# Substitutions in a minibinder against an FeS cluster biogenesis protein

Our target was an FeS cluster biogenesis domain-containing protein from Clostridia.

Target sequence: MKVFAPESAINALKEIIADNQDKPNNVRVYFAGFACSGPNFALALDSEIEGEDVSCDVEGIHFIMNQDEFLTYGNVIIQEMPNRGFVVMVENMPSNGDGGGGCSGCSGGCDC

Starting minibinder, 90 residues: SRMMLRALIDWAEFMAQYFRENYGPEYARDIEEILEEMKRGYEYPVEEDKQMYRRFAAMARQKAERNAGMGLLMQFFQILAELLEDMANN

Every structure and outcome here was computed rather than measured.

## M4R+L8I+F76L

We began with M4R+L8I+F76L. On the binder's first helix, M4 rested against target M81 and P82, and L8 against M81. On its fourth, F76 grazed target M89.

These substitutions left the predicted interaction essentially undisturbed, so the start remained our working design. I8 and L76 kept their predecessors' contacts, while R4 only brushed target N83, suggesting that binder M4 was dispensable.

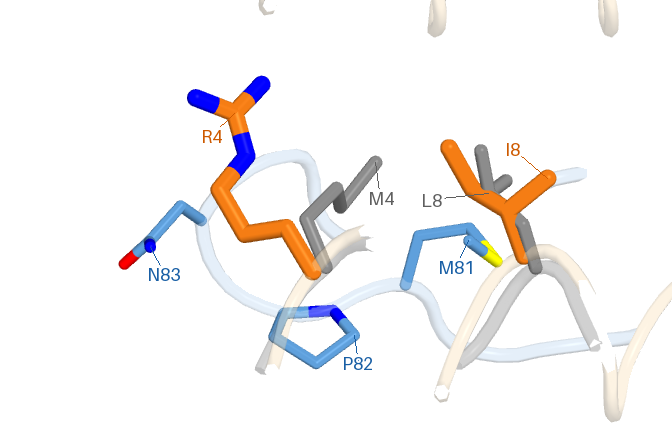
M4R and L8I beside target M81, P82 and N83, with old side chains gray, new ones orange and target residues blue. The close-ups each come from a single predicted structure, whose polar contacts are dashed; only those that persist from model to model count as bonds in the text.

## L5M+L83E

Next came L5M+L83E. L5, on helix 1, had no stable target partner, while L83, on helix 4, leaned on target R84.

With this pair, the candidate likely ranked alongside the working design, which we kept. E83 formed a salt bridge with target R84, but binder D86 lost its own, so perhaps one charge pair simply replaced another.

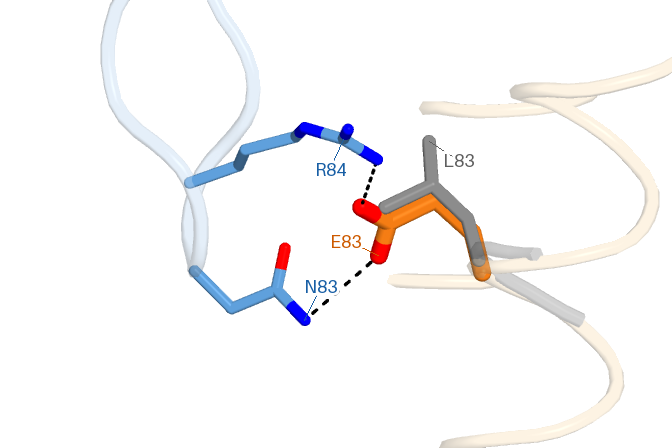
L83E beside target N83 and R84.

## G71K+L72D

G71K+L72D put two charges on helix 4, where G71 skimmed target M93, P94 and S95, and L72 sat against the target's strand residues I77 and M89.

Scoring suggested far poorer binding. The binder could not be placed reliably, so there were no new contacts to read. Burying aspartate against a hydrophobic surface was one plausible cost, and lysine crowding the target loop another.

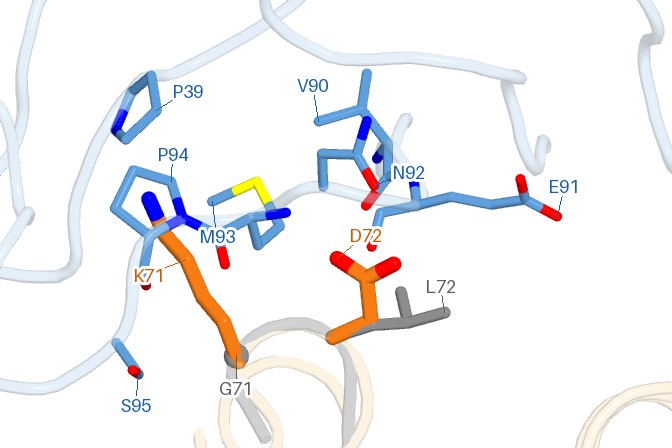
L72D and G71K, laid onto the earlier design's pose, near target P39 and V90 through S95.

## G71F+Q75I

In G71F+Q75I, the same glycine changed along with Q75, which lay against target M89 and M93.

Against the working design, this was predicted to be a poorer binder. F71 pressed onto target M93, P94 and S95, but I75 hardly reached its partners, and binder Y18 lost its packing with target E91. The added bulk may have shifted the binder, though either substitution could have been responsible.

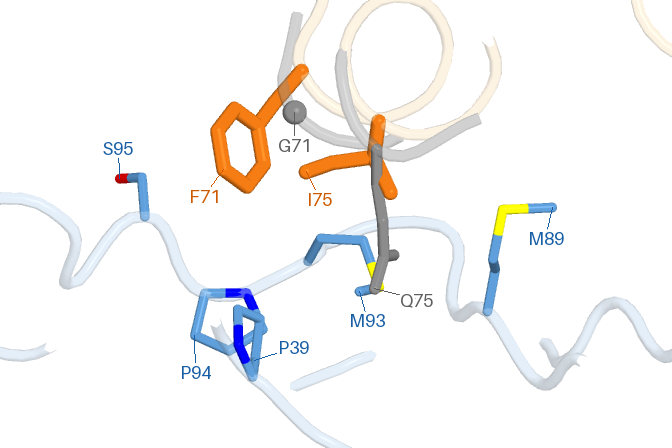
G71F and Q75I with target M89, M93, P94 and S95.

## L8V+M15E+L72F

L8V+M15E+L72F involved both helices. Binder L8 touched target M81, M15 touched target M89, and L72 covered target I77 and M89.

Grafting these onto the working design greatly loosened its modelled grip. F72 spread onto target N75, V90 and E91, but V8 and E15 made only glancing contact, and binder Y18 let go of target E91. New hydrogen bonds from binder Y23 and Q75 apparently could not offset the lost packing or a charge beside hydrophobic residues.

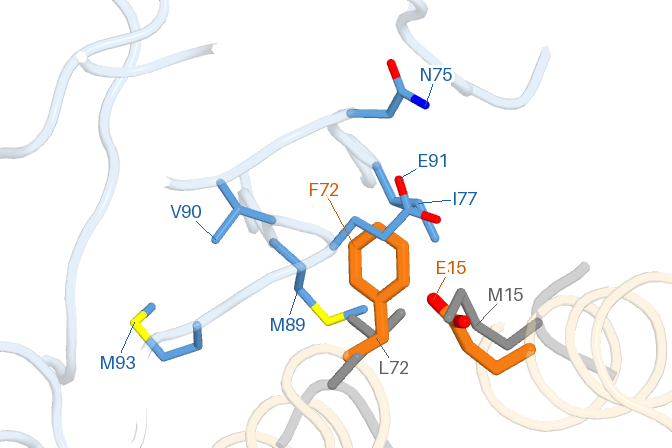
L72F and M15E with target N75, I77, M89, V90 and E91.

## W11T+M15Y

W11T+M15Y moved the aromatic bulk along helix 1. W11 spanned target Q79, M81, V87 and M89, and binder M15 shared that last partner.

Due to these substitutions, the predicted interaction was severely undermined, and no dependable binding arrangement emerged. Threonine was probably too small to cover the tryptophan's patch, although the tyrosine may also have fitted badly.

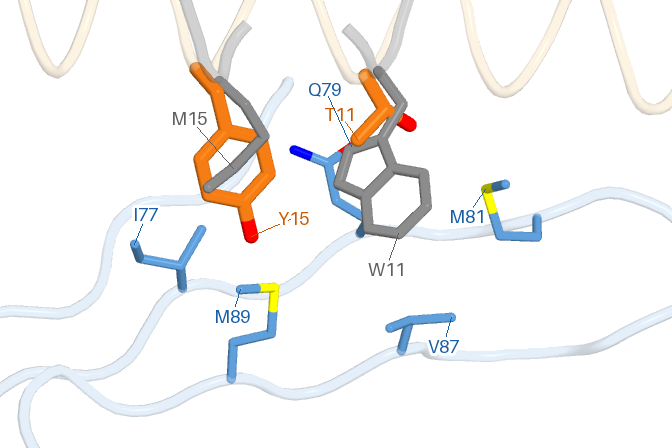
W11T and M15Y with target I77, Q79, M81, V87 and M89.

## A7F+A68N

Two alanines changed in A7F+A68N. A7, on helix 1, met target P82, while A68, in a binder loop, brushed target S95 and N96.

With both, the candidate likely ranked below the working design. F7 reached target Q79, M81 and P82, but binder M3, M4 and L8 each lost a contact there, as though the ring had displaced its neighbors. N68 only grazed target S95.

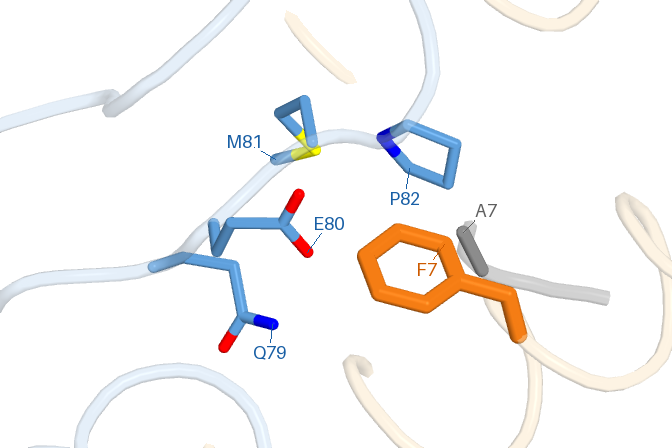
A7F beside target Q79, E80, M81 and P82.

## M3W+L72V

M3W+L72V enlarged a helix 1 residue touching target P82 and shortened the leucine over target I77 and M89.

Scoring suggested roughly unchanged binding, and the working design stayed. W3 found no lasting partner, while V72 settled against target V90 and E91. The tip of helix 1 seemed to matter little, and position 72 evidently accepted another branched hydrophobic residue.

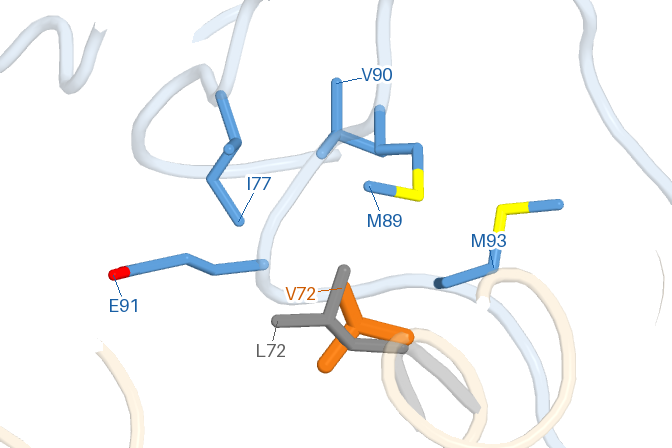
L72V among target I77, M89, V90, E91 and M93.

## A68H+Q75W+L83Q

Then came A68H+Q75W+L83Q. A68 lay at the edge of target S95 and N96, Q75 against target M89 and M93, and L83 against target R84.

Compared with the working design, the candidate was predicted to bind about equally and was not adopted. H68 made a backbone hydrogen bond with target S95 and touched G97. W75 covered target S37, G38, P39 and M93, and Q83 hydrogen-bonded to target R84. The contacts did not explain why these additions brought no gain.

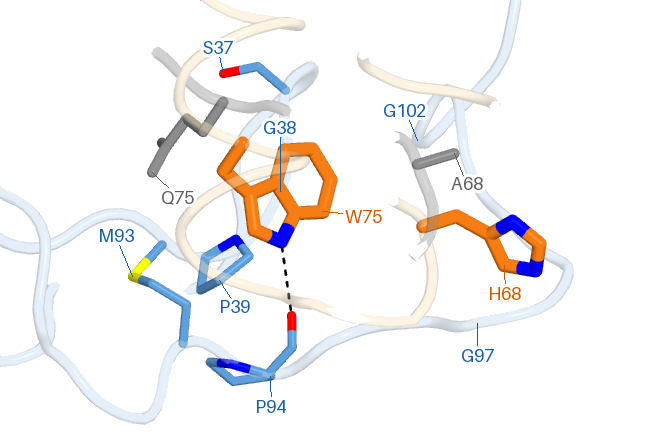
Q75W and A68H with target S37, G38, P39, M93 and G97.

## L8K+M74R+L83E

L8K+M74R+L83E exchanged three hydrophobic residues for charged ones. L8 touched target M81, L83 touched target R84, and M74, on helix 4, skimmed target P94, S95 and N96.

Adding these improved the predicted grip, and this candidate became the working design. K8 still lay against target M81, R74 hydrogen-bonded to the backbone of target S37, and E83 took over binder D86's salt bridge to target R84. Since L83E had appeared in a neutral candidate, arginine's reach to the backbone was a plausible contributor, but it was not isolated.

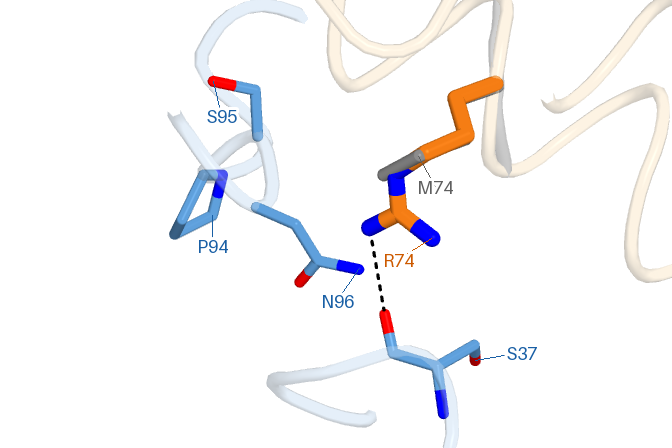
M74R with target S37, P94, S95 and N96.

## M4R+W11F

On that new background came M4R+W11F. M4 now touched target P82 and N83, and W11 still covered target Q79, M81, V87 and M89.

Due to this pair, the computed interaction was reinforced, and both were carried forward. F11 kept the tryptophan's partners, while R4 hardly met the target. Binder F14 gained target I77 and Q79, and R74 bonded to the backbone of target P94. The smaller ring may have let its neighbors settle closer.

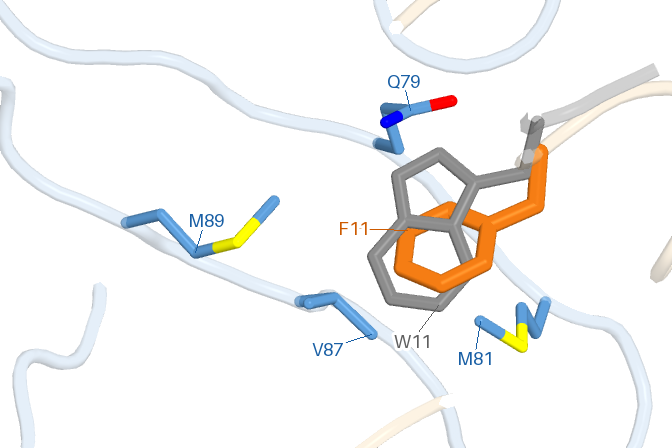
W11F against target Q79, M81, V87 and M89.

## R4T+F11H

R4T+F11H revisited both positions, with R4 grazing target N83 and F11 covering target Q79, M81, V87 and M89.

With these, the candidate likely ranked far below the working design. T4 had no steady partner. H11 hydrogen-bonded to the backbone of target E80 but gave up V87 and M89, and binder F14 lost target I77. A polar ring seemed a poor exchange for hydrophobic coverage of the strands.

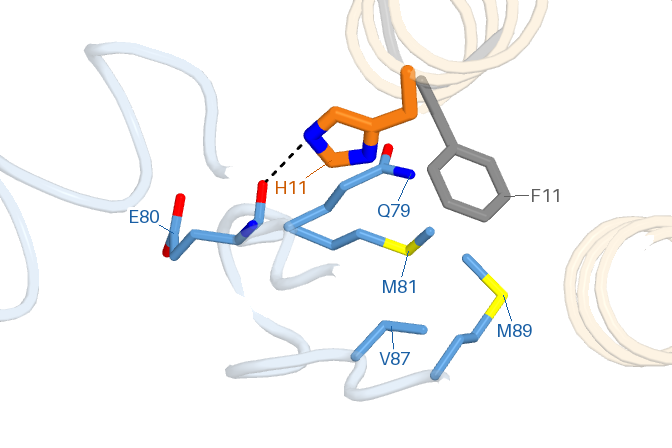
F11H with target Q79, E80, M81, V87 and M89.

## A7S+D10L

A7S+D10L stayed on helix 1, where A7 rested on target P82 and D10 just reached target Q79.

Scoring pointed to much the same binding, so neither was kept. S7 brushed target M81 and P82, and L10 remained marginal to target Q79. Serine was presumably small enough to fit, and the leucine too peripheral to help.

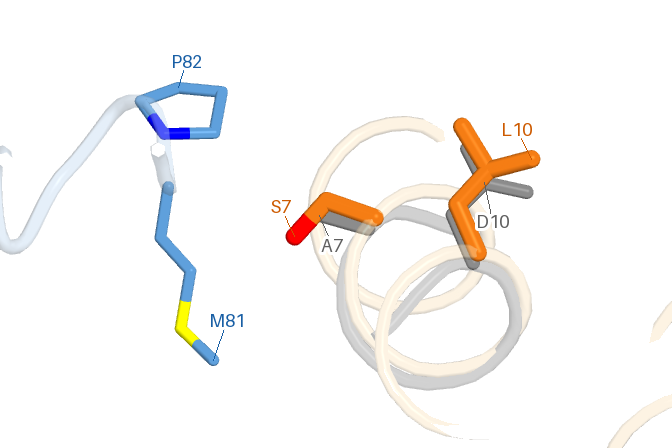
A7S and D10L near target M81 and P82.

## F11W+L72A

F11W+L72A restored tryptophan where F11 covered target Q79, M81, V87 and M89, and trimmed the leucine lying on target I77 and M89.

Against the working design, this was predicted to be a much poorer binder. A72 made only faint contacts, W11 missed target V87, and the recent gains at binder F14 and R74 vanished. Alanine probably left a gap, while tryptophan may have undone the closer fit.

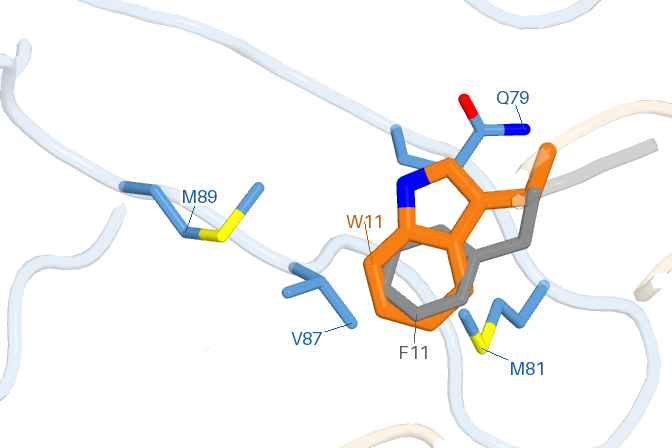
F11W against target Q79, M81, V87 and M89.

## A68S+G71I

A68S+G71I returned us to the target loop, where binder A68 lightly touched S95 and N96, and binder G71 skimmed M93, P94 and S95.

Grafting these onto the working design sharply weakened its predicted hold. S68 had no regular partner. I71 pressed on target M93, but binder R74 lost its bond to target P94, and F11 lost target V87. As with lysine and phenylalanine, a side chain at 71 may have denied the loop the room that glycine left.

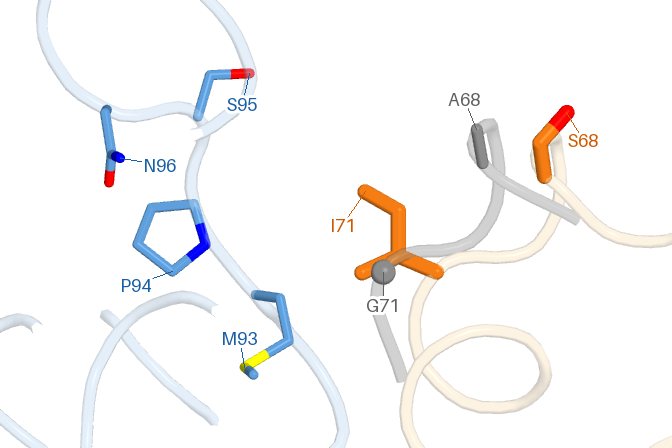
G71I and A68S beside target M93, P94, S95 and N96.

## A7R+R74G

A7R+R74G added one arginine and removed another. A7 touched target P82, and R74 hydrogen-bonded to the backbone of target P94.

Owing to this exchange, the modelled interaction was badly undermined. R7 merely kept target P82, G74 made no lasting contact, and binder F11 slipped off target V87. Losing the hydrogen bond probably hurt, but glycine could also have destabilized helix 4, and bulk at 7 remained suspect.

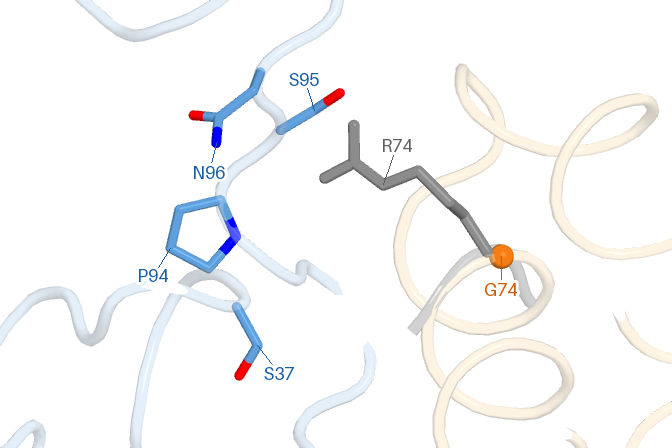
R74G with target S37, P94, S95 and N96.

## Q78L+E83Y

Q78L+E83Y altered helix 4. Q78 by now only grazed target S37, while E83 lay against target M81 and R84, forming a salt bridge with the latter.

With this pair, the candidate was expected to rank below the working design. L78 settled on target S37, and Y83 on target M81, R84 and V87. However, the salt bridges from binder E82 and E83 disappeared, as did R74's bond to target P94. Extra packing and a renewed bridge from binder D86 apparently fell short of replacing them.

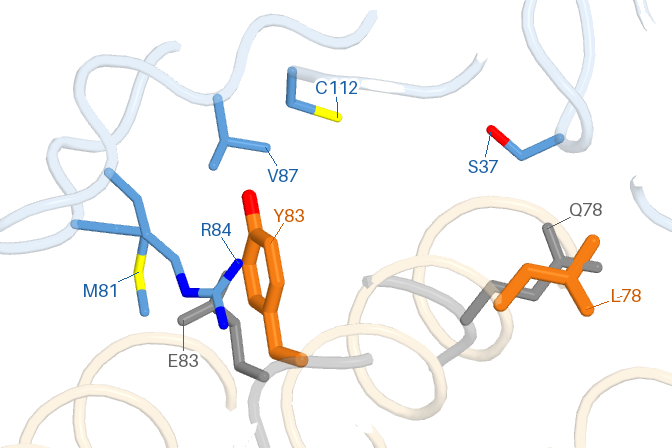
E83Y and Q78L with target S37, M81, R84 and V87.

## A7K+F14W

A7K+F14W enlarged two helix 1 residues. A7 met target P82, and F14 nestled among target F4, A5, P6, I77 and Q79.

Scoring suggested poorer binding. K7 retained target P82, but W14 lost target Q79, and binder K8, F11 and E83 each lost some packing. Either larger side chain could have disturbed the seating of the helix.

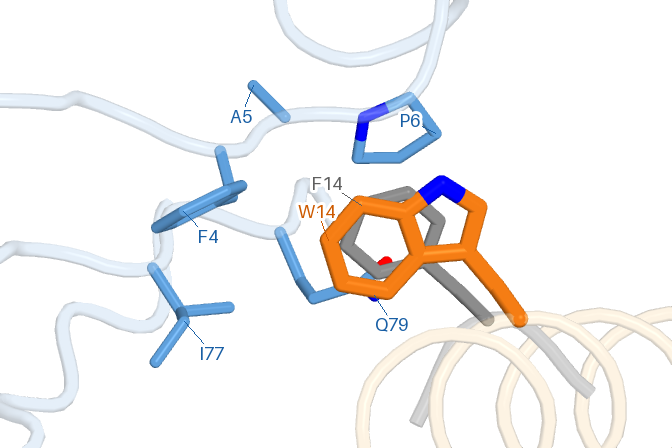
F14W among target F4, A5, P6, I77 and Q79.

## Y18F+Q75H

Y18F+Q75H changed one residue on each contacting helix. Y18 lay against target F4, I77 and E91, hydrogen-bonding to that glutamate, while Q75 touched target M89.

Against the working design, this was predicted to be a better binder, and both substitutions were kept. F18 preserved the ring's packing, binder Y23 took over the hydrogen bond to target E91, and binder L72 also reached E91. H75 rested on target M93. The hydroxyl at 18 thus seemed replaceable, though neither substitution could be credited alone.

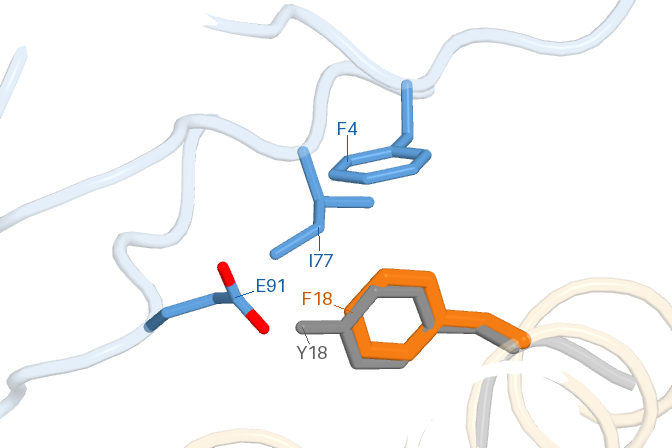
Y18F beside target F4, I77 and E91.

## M4R+L8K+W11F+Y18F+M74R+Q75H+L83E

That candidate was the best overall. It carried these seven substitutions, had a confidently modelled interface, and was predicted to bind far better than the start.

Final sequence: SRMRLRAKIDFAEFMAQFFRENYGPEYARDIEEILEEMKRGYEYPVEEDKQMYRRFAAMARQKAERNAGMGLLRHFFQILAEELEDMANN

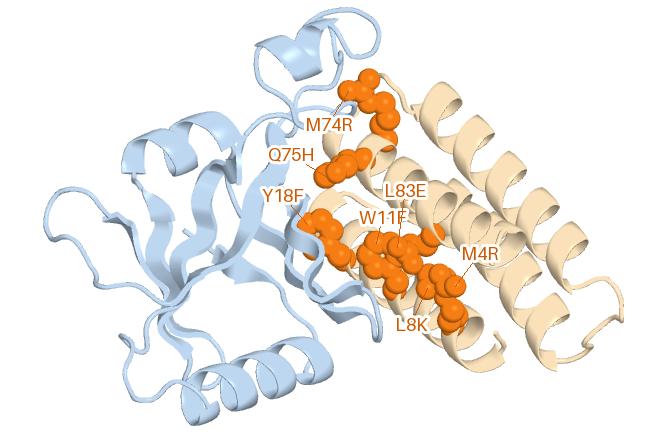
The whole final complex, with the target pale blue, the binder pale orange and side chains that differ from the start as orange spheres.

So what did this target want from a binder? Because substitutions always came in groups, the preferences at single positions were inferences. Above all, the predictions favored hydrophobic cover for target F4, I77, M81, V87 and M89. Binder helix 1 supplied it with phenylalanines at 11, 14 and 18 and methionine at 15, flanked by K8. Helix 4 added I79 and a medium-sized branched residue at 72, where leucine was retained and valine tolerated.

Around that core, the predictions favored polar partners on the binder: arginine at 74 for the backbone of target P94 and S95, histidine at 75 against target M93, tyrosine at 23 for target E91, and glutamate at 83 for target R84. They also favored leaving room, with glycine at 71 and alanine or serine at 7.

Predicted binding fell in candidates with bulk at 7 or 71, a small or polar residue at 11, tryptophan at 14, or glutamate or tyrosine at 15. It also fell with a charged, tiny or aromatic residue at 72, glycine at 74, or tyrosine at 83. Several of those candidates made new contacts, so the trade to avoid was gaining one contact at the expense of the fit elsewhere.